The target was AmmeMemoRadiSam system protein B from Thermococci.

Target sequence: MVIASTDMMHYGYAYGYMPFRARGDDLLGRIREWDFRVIQKILEFDYKGMFDEIRKMDHTMCGPGGVATAIVFSRLSGAVEAEVLHYTTSFEVSRSTDAIVGYVSIVMRKA

Starting nanobody, numbered sequentially rather than by an antibody scheme: DVQLQASGGGSVQAGGSLRLSCVASQNISNLNILGWYRQVPGSQRERVALIFRYSTDYAGSVEGRFTISRDNAKNSIYLQMNNLKPEDSAVYYCRAVRFRQYWGQGTQVTVSS

Every structure and outcome described here was predicted by a model, not measured in an experiment.

## Mutant 1: positions 30 and 98

The binder was changed from N to D at position 30 in CDR1 and from R to S at position 98 in CDR3. Predicted affinity improved over the starting design.

Position 30 had no stable target contact in either form, and position 98 only grazed target F36, so the benefit may have been indirect. Binder Y54 gained packing on target G29, and binder R95 reached target E44 and the Q40 backbone. Framework residues Y37 and L50 lost packing, but binder R47 also left the vicinity of the like-charged target K41. Both swaps were carried forward, and this mutant became the current lead.

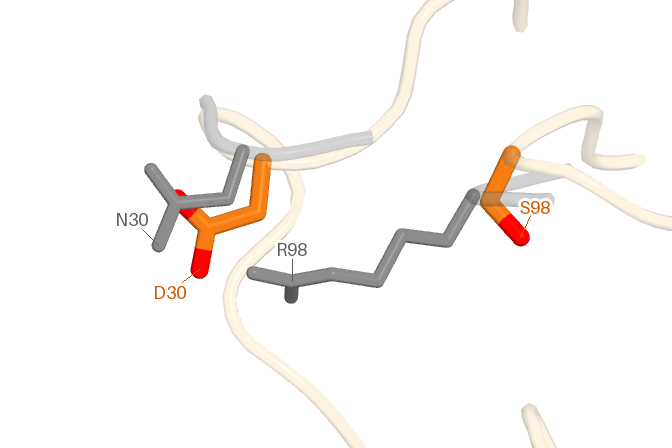
The swaps N to D at position 30 and R to S at position 98, with old side chains gray and new ones orange; target residues, blue in other close-ups, are too distant to appear. Dashes in these pictures mark polar contacts in a single prediction; the text follows the consensus of the predictions, so the two can differ.

## Mutant 2: positions 32 and 52

This mutant combined N to R at position 32 in CDR1 with F to Y at position 52 in CDR2. Predicted binding was far worse than that of the current lead.

Binder N32 had hydrogen-bonded to target R32 and rested against target F36, while binder F52 had lain against target E33 and R37. The mutant could not be placed reliably. Repulsion between the new arginine and target R32 was a plausible cause, though the tyrosine could also have contributed.

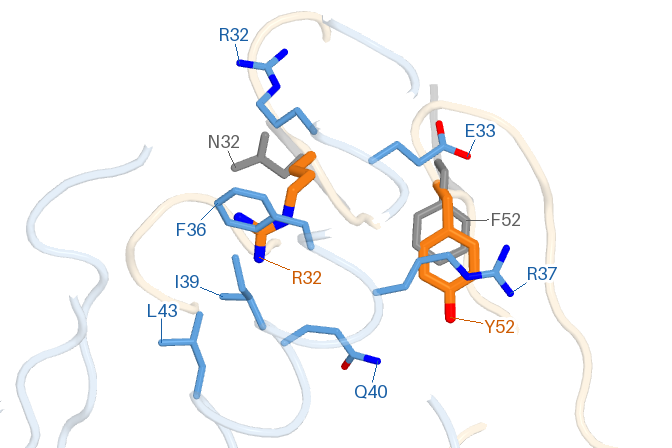
The swaps N to R at position 32 and F to Y at position 52, overlaid on the earlier pose near target R32, E33, F36 and R37.

## Mutant 3: position 32

With N to D at position 32 alone, the binder was expected to bind better than the current lead.

Aspartate is nearly the same size as asparagine but negatively charged. It preserved the packing against target F36 and turned the hydrogen bond with target R32 into a salt bridge. That charge pairing probably outweighed the loss of contact between binder F99 and target F36. The swap joined the current lead.

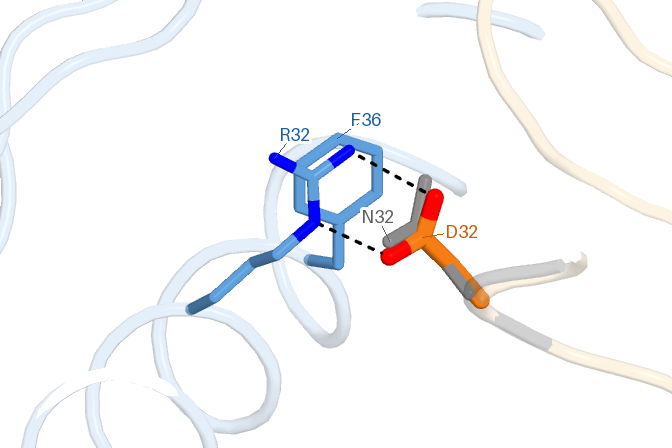
The swap N to D at position 32, beside target R32 and F36.

## Mutant 4: positions 53 and 56

In CDR2, R to L at position 53 came with T to I at position 56. The pair was a large loss for predicted binding.

Position 53 kept its backbone hydrogen bond to target E33, and position 56 had no lasting contact before or after. Farther away, binder V97 lost its packing on target Q40, and binder R100 its salt bridge to target E81. The local contacts did not explain so large a drop.

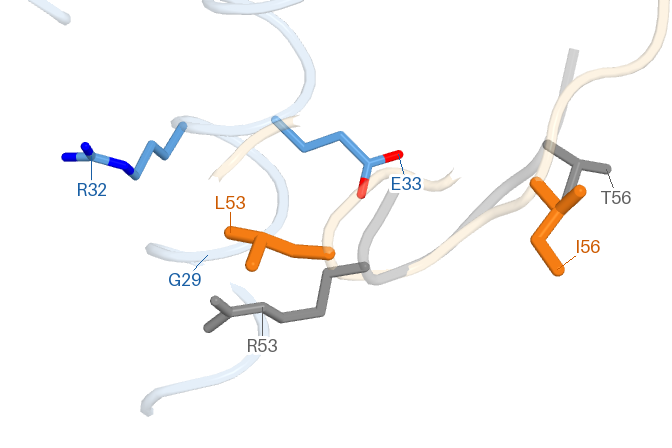
The swaps R to L at position 53 and T to I at position 56, with target G29, R32 and E33.

## Mutant 5: position 31

In the presence of L to F at position 31, modelled binding appeared essentially unaffected.

Neither side chain at this CDR1 position engaged the target consistently, so the larger ring presumably had little to add. The current lead kept L31.

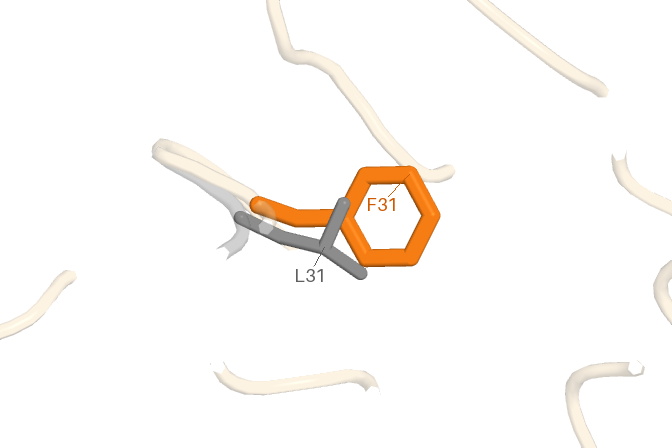
The swap L to F at position 31, with no target residue near enough to draw.

## Mutant 6: positions 52 and 100

The swaps were F to N at position 52 and, in CDR3, R to F at position 100. Predicted affinity declined steeply from the current lead.

No dependable pose emerged. Binder R100 had formed a salt bridge with target E81 and leaned on target E83, acidic surroundings that seemed ill suited to phenylalanine. A small, polar asparagine might also have failed to replace binder F52 against target E33 and R37. The effects could not be separated.

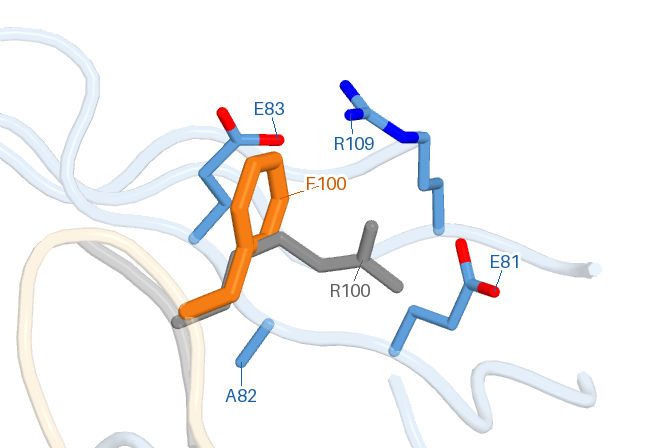
The swap R to F at position 100, overlaid on the earlier pose beside target E81, A82, E83 and R109.

## Mutant 7: positions 52 and 54

After F to Q at position 52 and Y to I at position 54, both in CDR2, computed binding was worse than that of the current lead.

Binder Q52 still lay against target E33 and R37 and added a hydrogen bond to the E33 backbone. Binder Y54 had hydrogen-bonded to target D26, covered G29, R30 and E33, and made a backbone hydrogen bond with E33. Isoleucine retained only the R30 contact, and binder S55 lost its bond to target E33. Removing tyrosine's broad ring and hydroxyl may have been costly, although that swap was not tested alone.

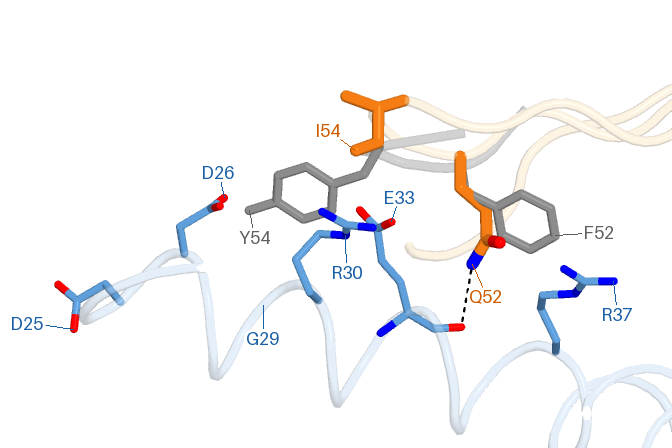
The swaps F to Q at position 52 and Y to I at position 54, with target D26, G29, R30, E33 and R37.

## Mutant 8: position 55

With S to R at position 55 in CDR2, the binder was predicted to bind far worse.

The small serine had hydrogen-bonded to target E33 and R37, whereas the arginine mutant had no trustworthy placement. Arginine might in principle have paired with target E33, but it was probably too bulky here and would have brought positive charge close to target R37.

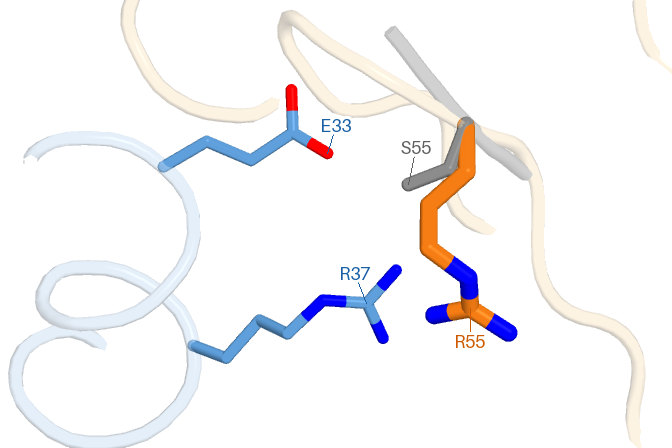
The swap S to R at position 55, overlaid on the earlier pose next to target E33 and R37.

## Mutant 9: positions 99 and 101

In CDR3, F to N at position 99 was paired with Q to I at position 101. Together they were a gain for predicted binding.

Binder N99 kept the backbone-to-backbone hydrogen bond with V84 on a target strand, and traded phenylalanine's packing on V84 for packing and a hydrogen bond with target E83. Binder I101 gave up glutamine's hydrogen bond to the target L43 backbone but packed against L43 as well as E44. Each side chain plausibly suited its neighbours better, even though binder R95 and V97 lost some contact around target Q40. Both swaps entered the current lead.

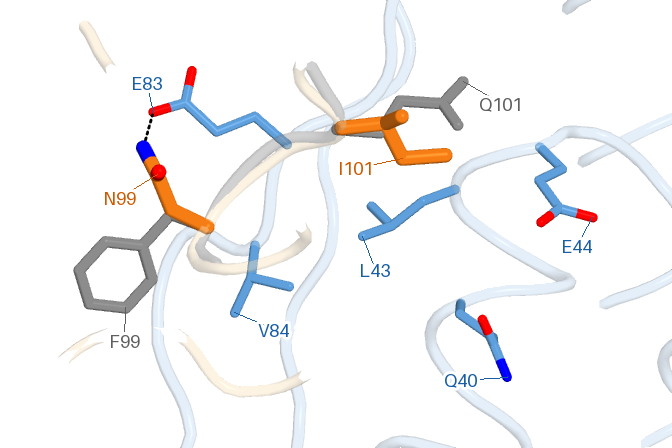
The swaps F to N at position 99 and Q to I at position 101, with target Q40, L43, E44, E83 and V84.

## Mutant 10: positions 33 and 101

In the presence of I to H at position 33 in CDR1 and I to K at position 101, modelled binding appeared greatly diminished.

Binder I33 had sat against target F36 and Q40, and binder I101 against target L43 and E44. The mutant's pose was uncertain. Either polar replacement could have spoiled this packing, and the nearby negative charge of target E44 was evidently no guarantee that lysine would help.

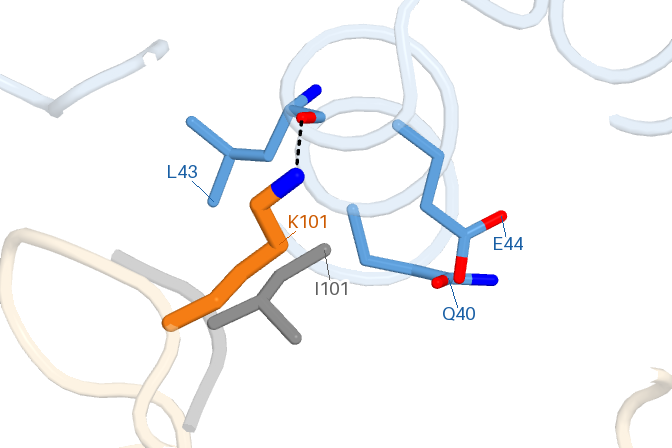
The swap I to K at position 101, with target Q40, L43 and E44.

## Mutant 11: positions 32 and 52

This mutant carried D to S at position 32 and F to H at position 52. Predicted affinity declined from the current lead.

Serine stayed against target F36 but reduced the salt bridge with target R32 to a hydrogen bond. Histidine preserved the packing on target E33 and R37, although binder R53 lost its backbone bond to E33. The result fitted the preference for negative charge seen in mutant 3, without ruling out a cost from histidine.

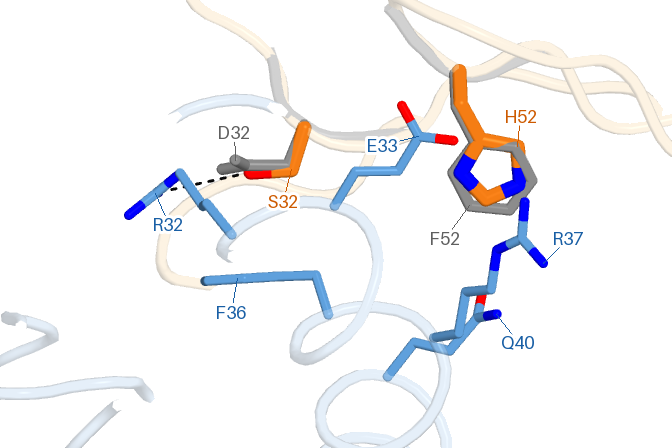
The swaps D to S at position 32 and F to H at position 52, with target R32, E33, F36 and R37.

## Mutant 12: positions 54 and 98

After Y to K at position 54 and S to L at position 98, computed binding was far worse than that of the current lead.

Lysine formed a salt bridge with target D26 and still touched R30, but lost tyrosine's packing on D26, G29 and E33. Binder R53 also lost its backbone bond to target E33, while binder L98 merely brushed target F36. The new charge pair may have been a poor trade for a ring lying along the helix, though leucine's share was unknown.

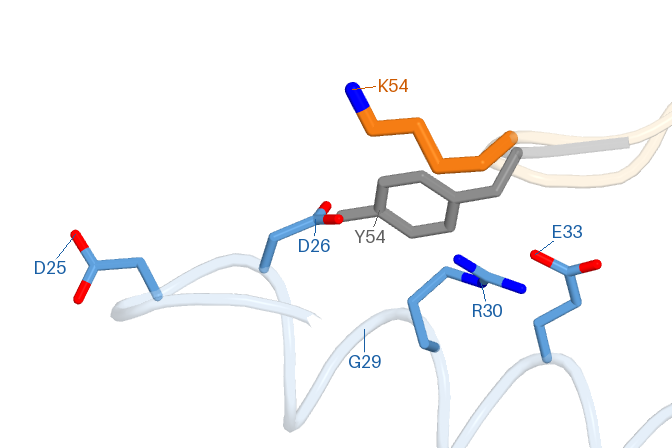
The swap Y to K at position 54, with target D26, G29, R30 and E33.

## Mutant 13: positions 33 and 54

With I to E at position 33 and Y to G at position 54, the binder was expected to bind much more weakly.

The model found no convincing arrangement. Glycine removed the entire side chain that had stretched from target D26 to E33, and glutamate put a charge where isoleucine had met target F36 and Q40. Either could have undermined the interface.

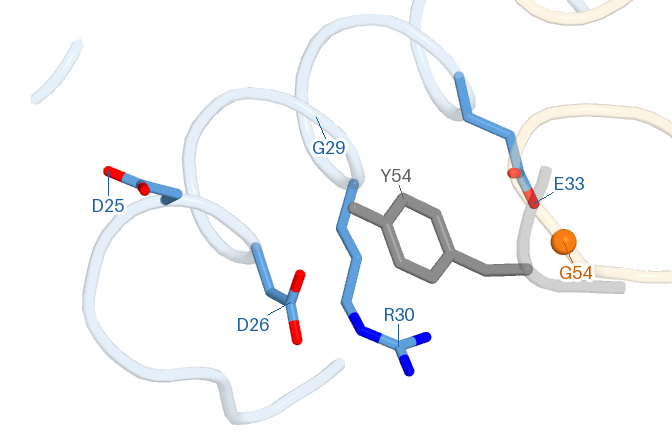
The swap Y to G at position 54, overlaid on the earlier pose with target D26, G29, R30 and E33.

## Mutant 14: positions 52 and 101

Combining F to Y at position 52 with I to N at position 101 was a large loss for predicted binding.

Tyrosine kept the packing on target E33 and R37. Asparagine touched target L43 and hydrogen-bonded to its backbone, but lost contact with E44. Elsewhere, binder D57 approached the like-charged target E53, and binder Y54 stopped packing on target D26. These modest shifts only partly explained the drop. Both mutants containing Y52 had fared badly, but each carried another swap.

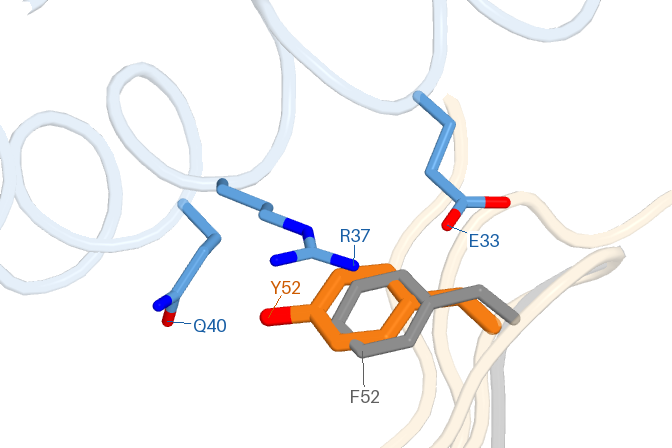
The swap F to Y at position 52, with target E33, R37 and Q40.

## Mutant 15: position 52

In the presence of F to L at position 52 alone, modelled binding appeared about unchanged.

Leucine reached target E33 but not R37, and binder S55 lost its hydrogen bond to R37. Possibly in compensation, binder V97 regained packing on target Q40, and binder R100 its salt bridge with target E81. An aromatic ring therefore seemed dispensable here, but the current lead kept F52.

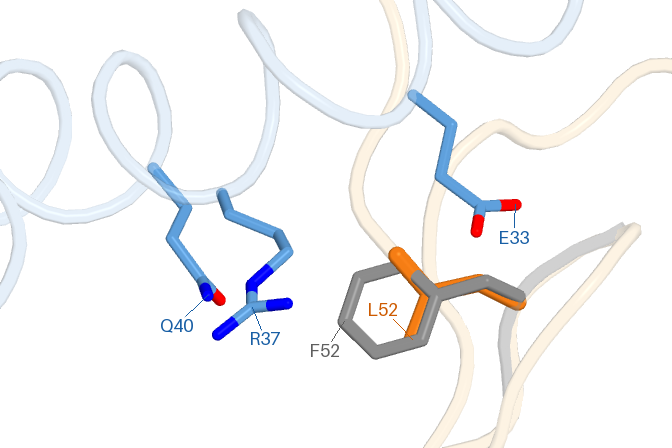
The swap F to L at position 52, with target E33, R37 and Q40.

## Mutant 16: positions 33 and 97

The swaps were I to T at position 33 and, in CDR3, V to T at position 97. Predicted affinity fell below that of the current lead.

The smaller, more polar binder T33 lost isoleucine's packing on target F36 and only skimmed Q40. Position 97 made glancing contacts in either form. Lost packing at position 33 was the likelier cause, although it was not isolated, and a regained salt bridge between binder R100 and target E81 did not rescue the mutant.

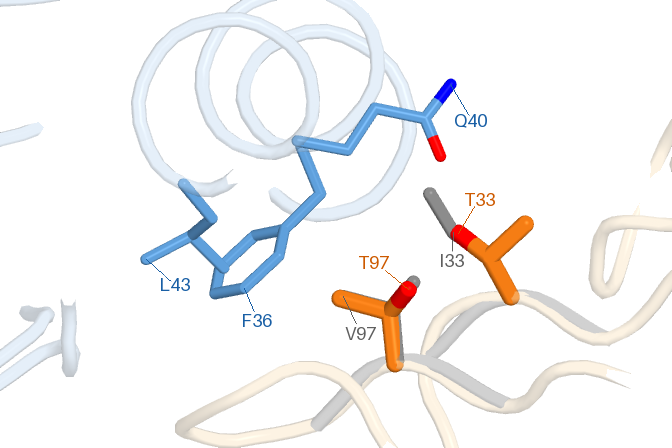
The swaps I to T at position 33 and V to T at position 97, with target F36, Q40 and L43.

## What the predictions favored

The best design was mutant 9, whose binder carried D30, D32, S98, N99 and I101. It was predicted to bind far better than the start, with a confidently modelled interface.

Final sequence: DVQLQASGGGSVQAGGSLRLSCVASQNISDLDILGWYRQVPGSQRERVALIFRYSTDYAGSVEGRFTISRDNAKNSIYLQMNNLKPEDSAVYYCRAVSNRIYWGQGTQVTVSS

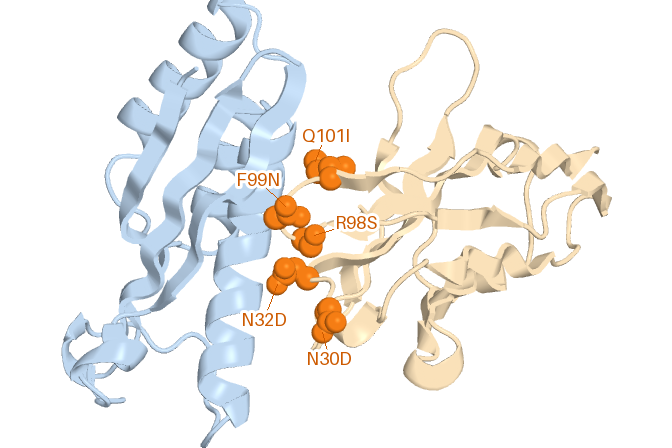
The whole final complex, with the target pale blue, the binder pale orange and side chains that differ from the start as orange spheres.

Along the target's helical face, the predictions favored an aspartate at binder position 32 to pair with target R32, and a hydrophobic isoleucine at 33 against target F36 and Q40. In CDR2 they favored nonpolar F or L at 52, tyrosine at 54 to span target D26 to E33, and a small hydrogen-bonding serine at 55. In CDR3 the preferred combination was a polar N99 beside target E83 and V84 with a hydrophobic I101 against target L43 and E44, while binder R95 paired with target E44.

The clearest thing to avoid was a bulky, positive residue at binder position 55. Paired swaps also argued, less directly, against arginine at 32, polar replacements at 33, 52 or 101, and giving up Y54. Overall, the predictions favored matching the target's charges while preserving close packing against its helix.